# Nanobody variants against a PemK/MazF family toxin

The target was a type II toxin-antitoxin system PemK/MazF family toxin from a Marinimicrobia bacterium.

Target sequence: MNKNYNKWDIVLIKLRRAAKTFKRPALIISPKQYNSEGLVVILPITSRVDTRMKQMDYYITNWKESGLPKPSLVKLRFATISVRIIDKKIGTLHEEDVFNLLNLL

Starting nanobody, numbered sequentially like the target: QVQLQESGGGLVQAGGSLRLSCTYSGQISSITVFGWFRQAPGKERETVATILVADGRTQYADAVKGRFTISRDNAKDTVYLEMNSLKPEDTAVYYCASGLRLSPSDYRVNWGQGTQVTVSS

A model of the two together, with the target as the first chain:
Amino acid sequence: MNKNYNKWDIVLIKLRRAAKTFKRPALIISPKQYNSEGLVVILPITSRVDTRMKQMDYYITNWKESGLPKPSLVKLRFATISVRIIDKKIGTLHEEDVFNLLNLL
Amino acid sequence: QVQLQESGGGLVQAGGSLRLSCTYSGQISSITVFGWFRQAPGKERETVATILVADGRTQYADAVKGRFTISRDNAKDTVYLEMNSLKPEDTAVYYCASGLRLSPSDYRVNWGQGTQVTVSS
């Protein structure tokens, strides 16, 4: 079943590395009309919040309200992915964080 | 569309105080958040403070926490940044910004033109 994801949704994506499958959060940034074509544009989310590595990264102030289990940041590294590798939606980026993220770009 | 007009910038001695004002008009009911940002010469723009419209919750950059206060006066359609214990490092152009939710997927940010704050030693 193809799910239709909205801009600002936080999803888990399924990744394979060295024969292991694991899940990582990602932020949907593509408009809804493009998402229905089976592709989405995302920004990766990581819980590795080392401040020395993230001058251009966005630390998510309201990570808990956004549905994330840990303090996390958005990496400003755009990627296009297939909706087929999305496991599920886990939340939506809080509107204060949307505001702050857009102001960095 | 929302219009933002900053005022209150100027030259002040280190240790001094200023209050910036940002008057807003237009599609006010769509605004969800206000913020103050600053940009010093040769540096990237940074968040100073934000205030949520729904519940008045505020957030501050670490560098200004305890010295700056963001507030909103709904009767005057104005957001304030009260700046105390100013340091030369606070010298920057300060911008007011508003976040607008026009639809579930249409979120926009409007900016003021900025106001210069210069803190002399």

Every structure and binding outcome described here came from prediction, and none from measurement.

1. The nanobody received alanine in place of both Thr32 and Gly35 in CDR1, lysine in place of Leu52 in CDR2 and phenylalanine in place of Tyr107 in CDR3. This variant ranked worse than the starting design, which remained the reference. Neither could be placed reliably on the toxin, so contacts could not explain the difference.

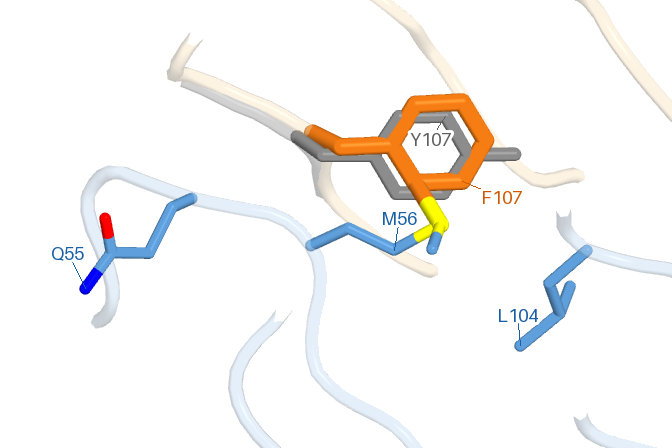
Phenylalanine in place of Tyr107 near target Gln55, Met56 and Leu104, with the old binder overlaid on the new pose (old side chain gray, new orange, target residues blue). Each close-up shows one of several predicted models, with close polar atoms joined by dashes; the discussion ignores those that don't recur across predictions.

2. With valine in place of Thr32, alanine in place of Leu52 and arginine in place of Gly99 in CDR3, the nanobody was predicted to bind worse. Adding a positive charge while trimming position 52 produced no dependable binding mode.

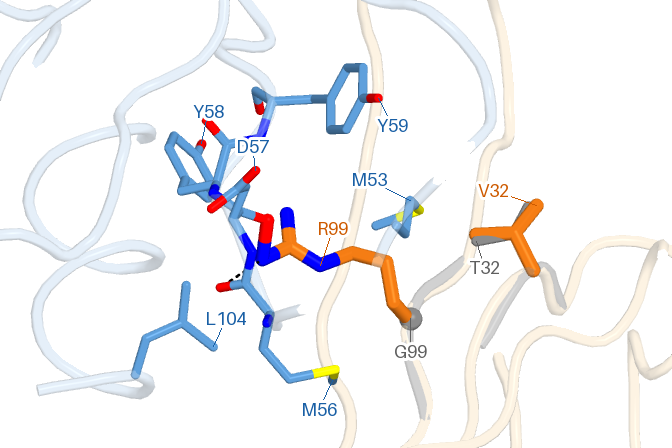
Arg99 and Val32 near target Met56, Asp57 and Tyr58, with the old binder overlaid on the new pose.

3. Isoleucine in place of Thr50 and threonine in place of Arg57, both in CDR2, came with proline in place of Val109 in CDR3. The set ranked worse. Proline restricts the backbone, but with the pose still uncertain, no substitution could be singled out.

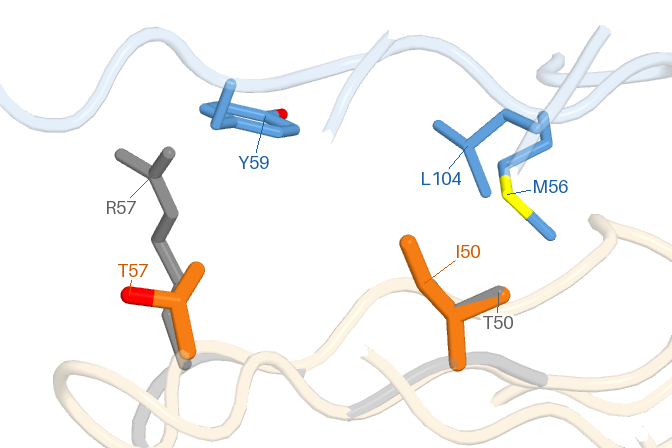
Ile50 and Thr57 near target Met56, Tyr59 and Leu104, with the old binder overlaid on the new pose.

4. Tyrosine in place of Gly35, asparagine in place of Leu52 and proline in place of Val109 were predicted to diminish binding. Two polar side chains and a stiffer backbone left the interface undefined.

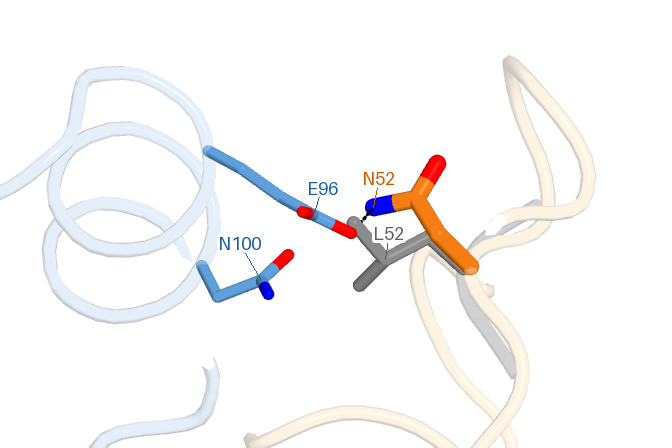
Asn52 near target Glu96 and Asn100, with the old binder overlaid on the new pose.

5. This variant had serine in place of Gly35, methionine in place of Leu52 and, in CDR3, threonine in place of Ser98 and serine in place of Arg101. It ranked below the reference. It had lost a positive charge, but offered no trustworthy contacts by which to judge that loss.

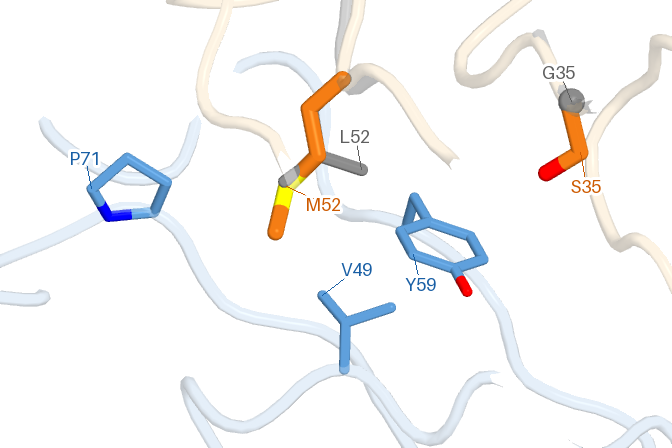
Met52 and Ser35 near target Val49, Tyr59 and Pro71, with the old binder overlaid on the new pose.

6. Asparagine in place of Thr32, lysine in place of Leu52 and leucine in place of Tyr107 gave worse predicted binding. As in variant 1, a positive charge at 52 combined with loss of the tyrosine did not settle the nanobody on a site.

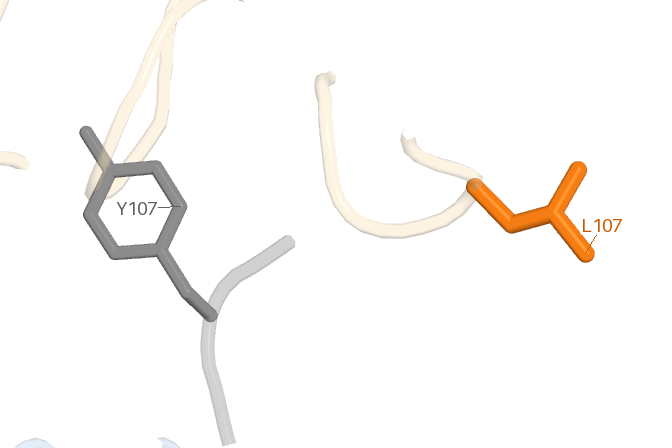
Leucine in place of Tyr107, with the old binder overlaid on the new pose and no target residue close enough to draw.

7. Isoleucine in place of Thr32 and alanine in place of its neighbor Val33 accompanied tryptophan in place of Leu52 and alanine in place of Val109. The variant ranked worse. Nonpolar bulk had been redistributed among the loops without yielding a credible complex.

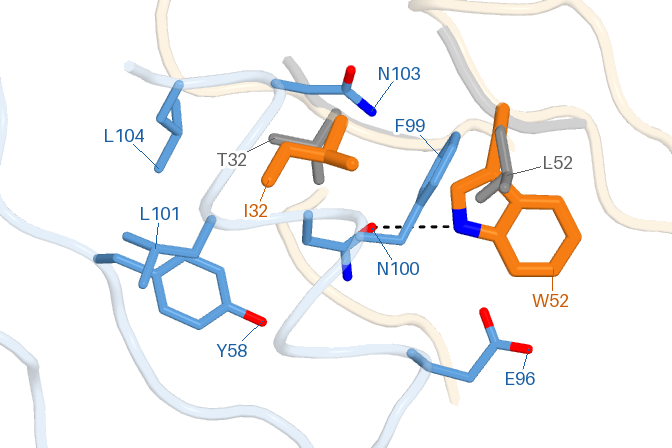
Trp52 and Ile32 near target Tyr58, Glu96, Phe99 and Asn100, with the old binder overlaid on the new pose.

8. Glutamate in place of Phe34 in CDR1, tyrosine in place of Gly35, serine in place of Leu52 and lysine in place of Arg57 were predicted to weaken binding. Exchanging an aromatic ring for an acid is drastic, but the uncertain placement left the cause open.

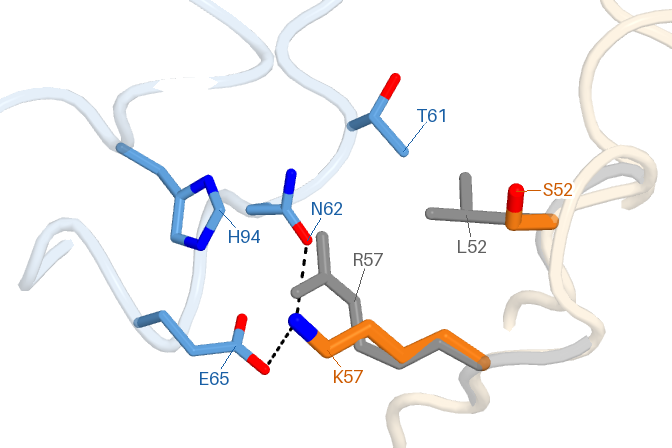
Lys57 and Ser52 near target Thr61, Asn62, Glu65 and His94, with the old binder overlaid on the new pose.

9. The nanobody took leucine in place of Val33, alanine in place of Gly35 and phenylalanine in place of Leu52, and ranked worse. Enlarging these three residues gave no reliable pose, and the starting design stayed the reference.

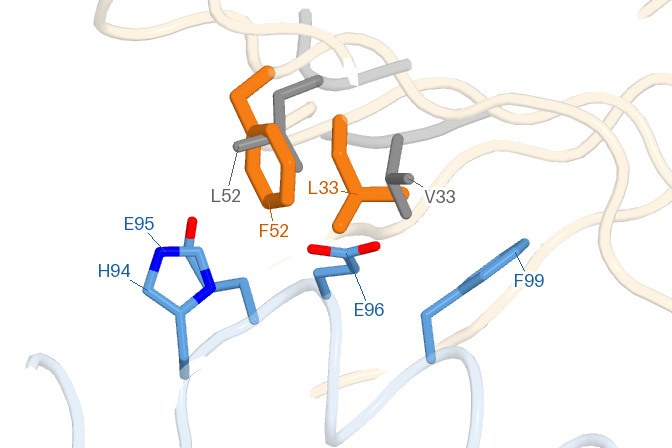
Phe52 and Leu33 with target His94, Glu95, Glu96 and Phe99.

10. Isoleucine in place of Val33, arginine in place of Leu52 and leucine in place of Gly99 were predicted to boost binding greatly, and this variant became the reference. A well-defined interface appeared, centered on a target helix. Binder Ile33 lay against target Glu95, Glu96 and Phe99, and binder Leu99 against target Glu95 and Phe99. The new arginine formed a salt bridge with target Glu96 and a hydrogen bond to target His94. The likely reason was complementarity: aliphatic side chains covered an aromatic ring and the carbon stems of two glutamates, while a positive charge met an acidic tip. The share of each substitution could not be separated.

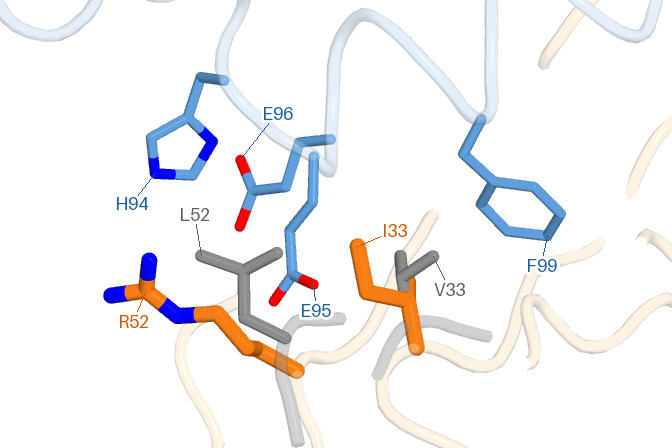
Arg52 and Ile33 with target His94, Glu95, Glu96 and Phe99.

11. With histidine in place of Ile33, tyrosine in place of Arg52 and phenylalanine in place of Ser98, the variant ranked worse and was set aside. His33 kept the isoleucine's contacts and added a hydrogen bond to target Glu96. Tyr52 lost both of the arginine's bonds and only grazed target Glu95, while position 98 remained marginal to target Phe99. Around target Glu95, binder Arg101 gained a salt bridge and Tyr107 a hydrogen bond, whereas Thr32 lost its hydrogen bond. The new polar contacts apparently did not offset the other changes.

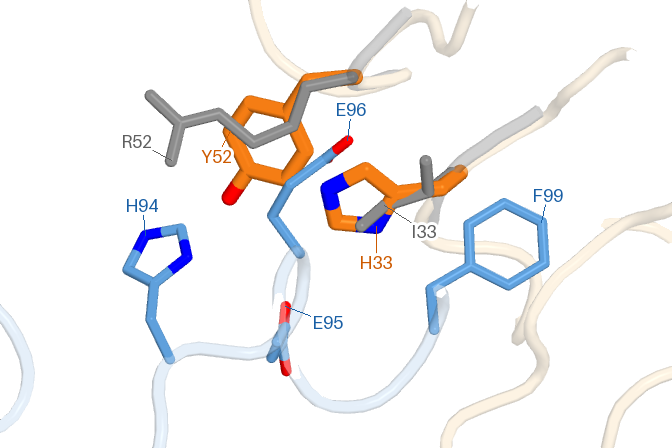
His33 and Tyr52 with target His94, Glu95, Glu96 and Phe99.

12. Asparagine in place of Ser30 in CDR1, valine in place of Ile33, alanine in place of Arg52 and arginine in place of Leu99 made the nanobody rank far worse. The pose was no longer dependable. Ser30 had made no lasting contact, so the probable cause lay with the other three, which shortened one nonpolar contact, removed the bridge to target Glu96 and put a charge where leucine had met target Phe99.

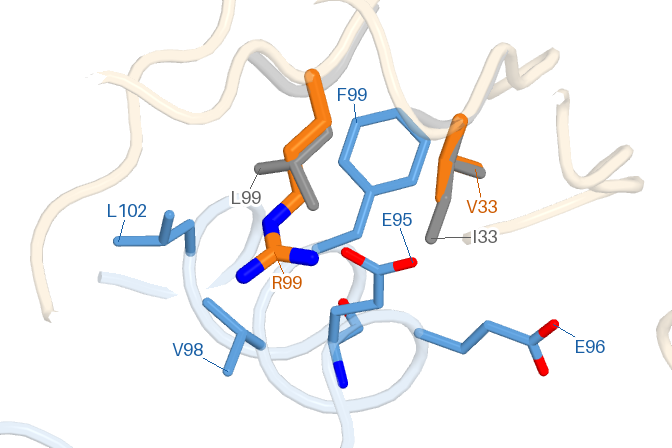
Arg99 and Val33 near target Glu95, Glu96, Phe99 and Leu102, with the variant overlaid on the earlier design's pose.

13. CDR2 received lysine in place of Arg52 and isoleucine in place of Gln59, and CDR3 leucine in place of Ala97 and aspartate in place of Ser105. Together they were predicted to diminish binding. Lysine kept the charge but neither of the arginine's bonds, merely brushing target His94, Glu95 and Glu96. Ile59 could not reproduce the glutamine's hydrogen bond to target Glu96. Leu97 still rested on target Phe99, and Asp105 drew closer to target Asn6. The loss of two polar partners for target Glu96 was a plausible cause.

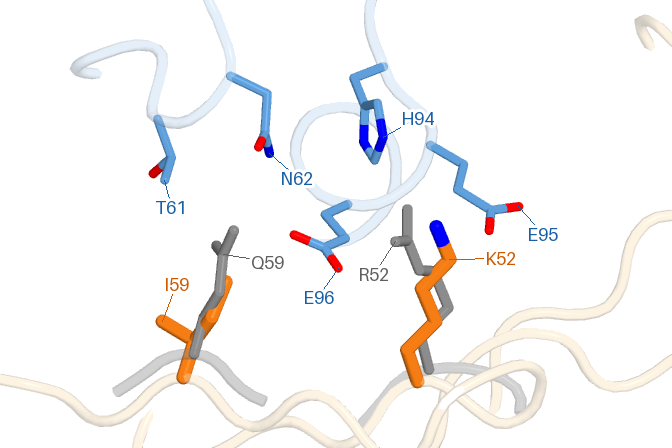
Lys52 and Ile59 with target Asn62, His94, Glu95 and Glu96.

14. Tyrosine in place of Phe34, valine in place of Thr50, phenylalanine in place of Leu99 and methionine in place of Ser105 gave much worse predicted binding. No reliable pose survived. The first three positions had all bordered target Phe99, the first only lightly, so added bulk and altered polarity may have spoiled the fit around that ring. Methionine was also much longer than the serine that had skirted target Asn6, Lys7 and Trp8.

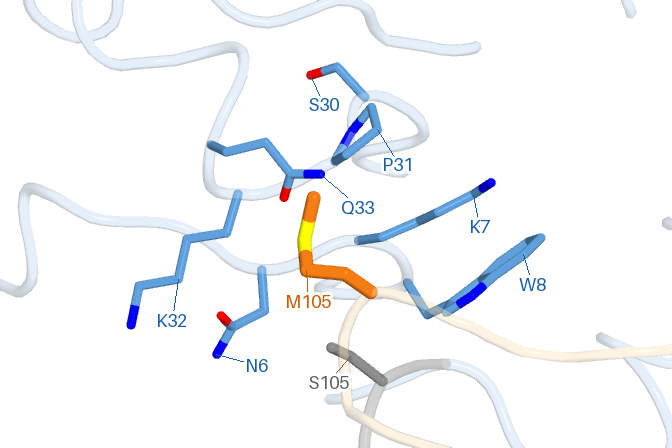
Met105 near target Asn6, Lys7 and Trp8, with the variant overlaid on the earlier design's pose.

15. A variant with isoleucine in place of Thr32, tyrosine in place of Arg52 and glycine in place of Ser105 ranked about level with the reference, which was retained. Position 32 traded its hydrogen bond to target Glu95 for packing, and Tyr52 leaned on target His94 without the arginine's bonds. In return, the Gly105 backbone hydrogen-bonded to target Trp8, binder Thr50 hydrogen-bonded to target Glu96, and binder Arg101 paired with target Glu95. Arginine at 52 thus seemed dispensable when other contacts compensated.

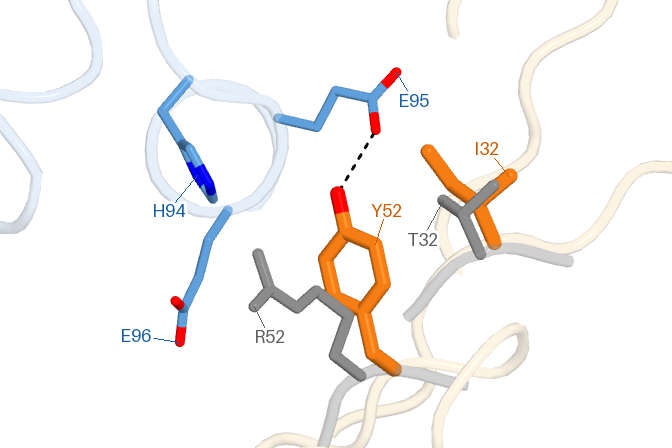
Tyr52 and Ile32 with target His94, Glu95 and Glu96.

16. Valine in place of Thr32 and asparagine in place of Asp55 in CDR2 were combined with serine in place of Pro104 and glycine in place of Ser105 in CDR3. The variant ranked far better and became the reference. The substituted residues themselves touched little: Val32 gave up the hydrogen bond and just reached target Glu95, Gly105 skimmed target Trp8, and positions 55 and 104 had no steady contact before or after. Elsewhere, binder Arg52 and Arg101 both gained salt bridges to target Glu95, while binder Gln59 went from hydrogen bonding to packing against target Glu96. A more flexible CDR3 and one less negative charge may have helped the nanobody settle on this acidic patch, although no substitution was tested alone.

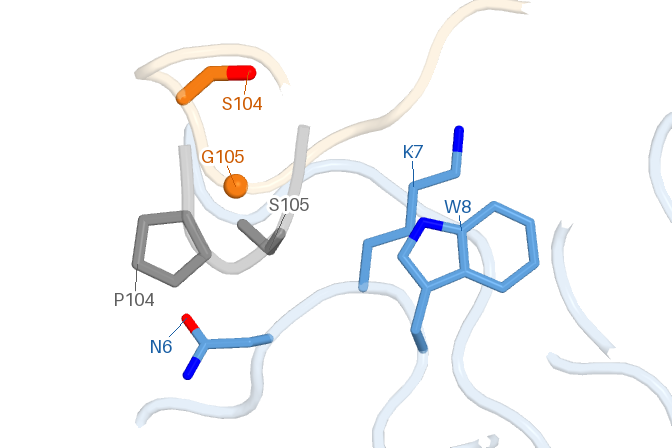
Gly105 and Ser104 with target Asn6, Lys7 and Trp8.

17. With serine in place of Arg57, leucine in place of Ala97 and alanine in place of Val109, the nanobody was predicted to bind far worse. Its placement became unreliable. Val109 had covered target Phe99 and Leu102, Ala97 had lain against the same ring, and Arg57 had only grazed target His94. Since Leu97 had been compatible with a pose in variant 13, suspicion fell more on the shortened side chain at 109 or on the combination.

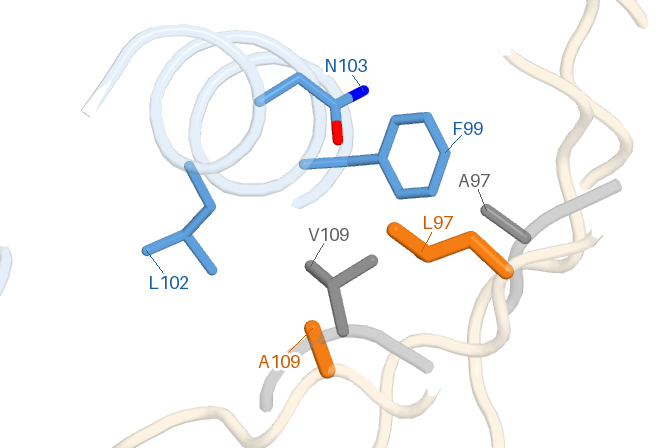
Leu97 and Ala109 with target Phe99, Leu102 and Asn103.

18. Threonine in place of Ile28 and leucine in place of Ile33 in CDR1, with serine in place of Ala54 in CDR2, were predicted to boost binding and were kept. Leu33 met target Glu95, Glu96 and Phe99, as isoleucine had, and positions 28 and 54 still made no lasting contact. Binder framework residue Arg45 gained packing against target Asn103, but the contacts explained the improvement only in part. Leu33 had also appeared in variant 9, so its value probably depended on its neighbors.

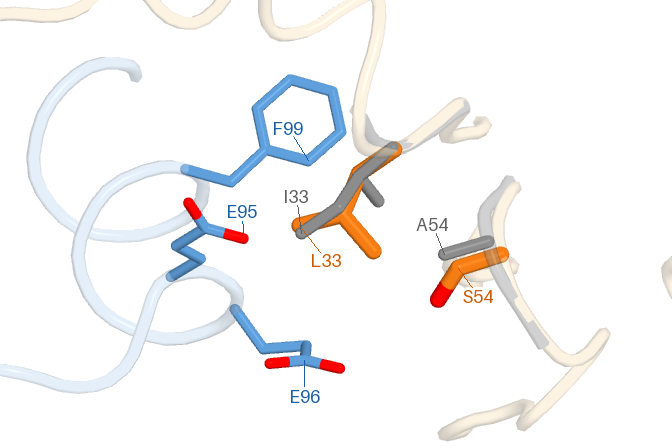
Leu33 and Ser54 with target Glu95, Glu96 and Phe99.

Variant 18 was the best design overall. It carried the substitutions of variants 10, 16 and 18, had a well-defined predicted interface and ranked far better than the start.

Final nanobody: QVQLQESGGGLVQAGGSLRLSCTYSGQTSSIVLFGWFRQAPGKERETVATIRVSNGRTQYADAVKGRFTISRDNAKDTVYLEMNSLKPEDTAVYYCASLLRLSSGDYRVNWGQGTQVTVSS

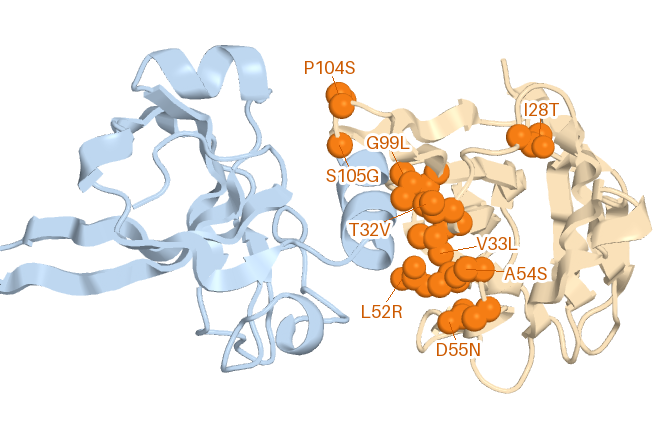
The whole final complex, with the target pale blue, the binder pale orange and side chains that differ from the start as orange spheres.

The predictions favored a close nonpolar cover for target Phe99. Binder Leu33, Phe37, Thr50, Ala97, Leu99 and Val109 supplied it, with Val109 also reaching target Leu102. Medium-sized aliphatic side chains suited positions 33, 99 and 109.

Beside this core, target Glu95 and Glu96 favored positive charges and hydrogen-bond donors. Binder Arg52 bridged both, Arg101 and Tyr107 bonded to Glu95, and Gln59 lay against Glu96 while hydrogen-bonding to target Asn62.

At the edges, binder Asp106 paired with target Lys7 and hydrogen-bonded to target Trp8, which also contacted binder Tyr107. The nanobody's framework contributed too, with Thr47 bonding to target Asn100, and Phe37, Arg45 and Trp111 gathered around target Asn103. Small residues at binder positions 104 and 105 and a neutral one at 55 accompanied a large predicted gain.

The predictions disfavored variants with arginine or phenylalanine at binder position 99, alanine or proline at 109, or loss of Arg52 without enough compensation, even when lysine preserved its charge. Because every variant combined several substitutions, these preferences remained inferences about combinations.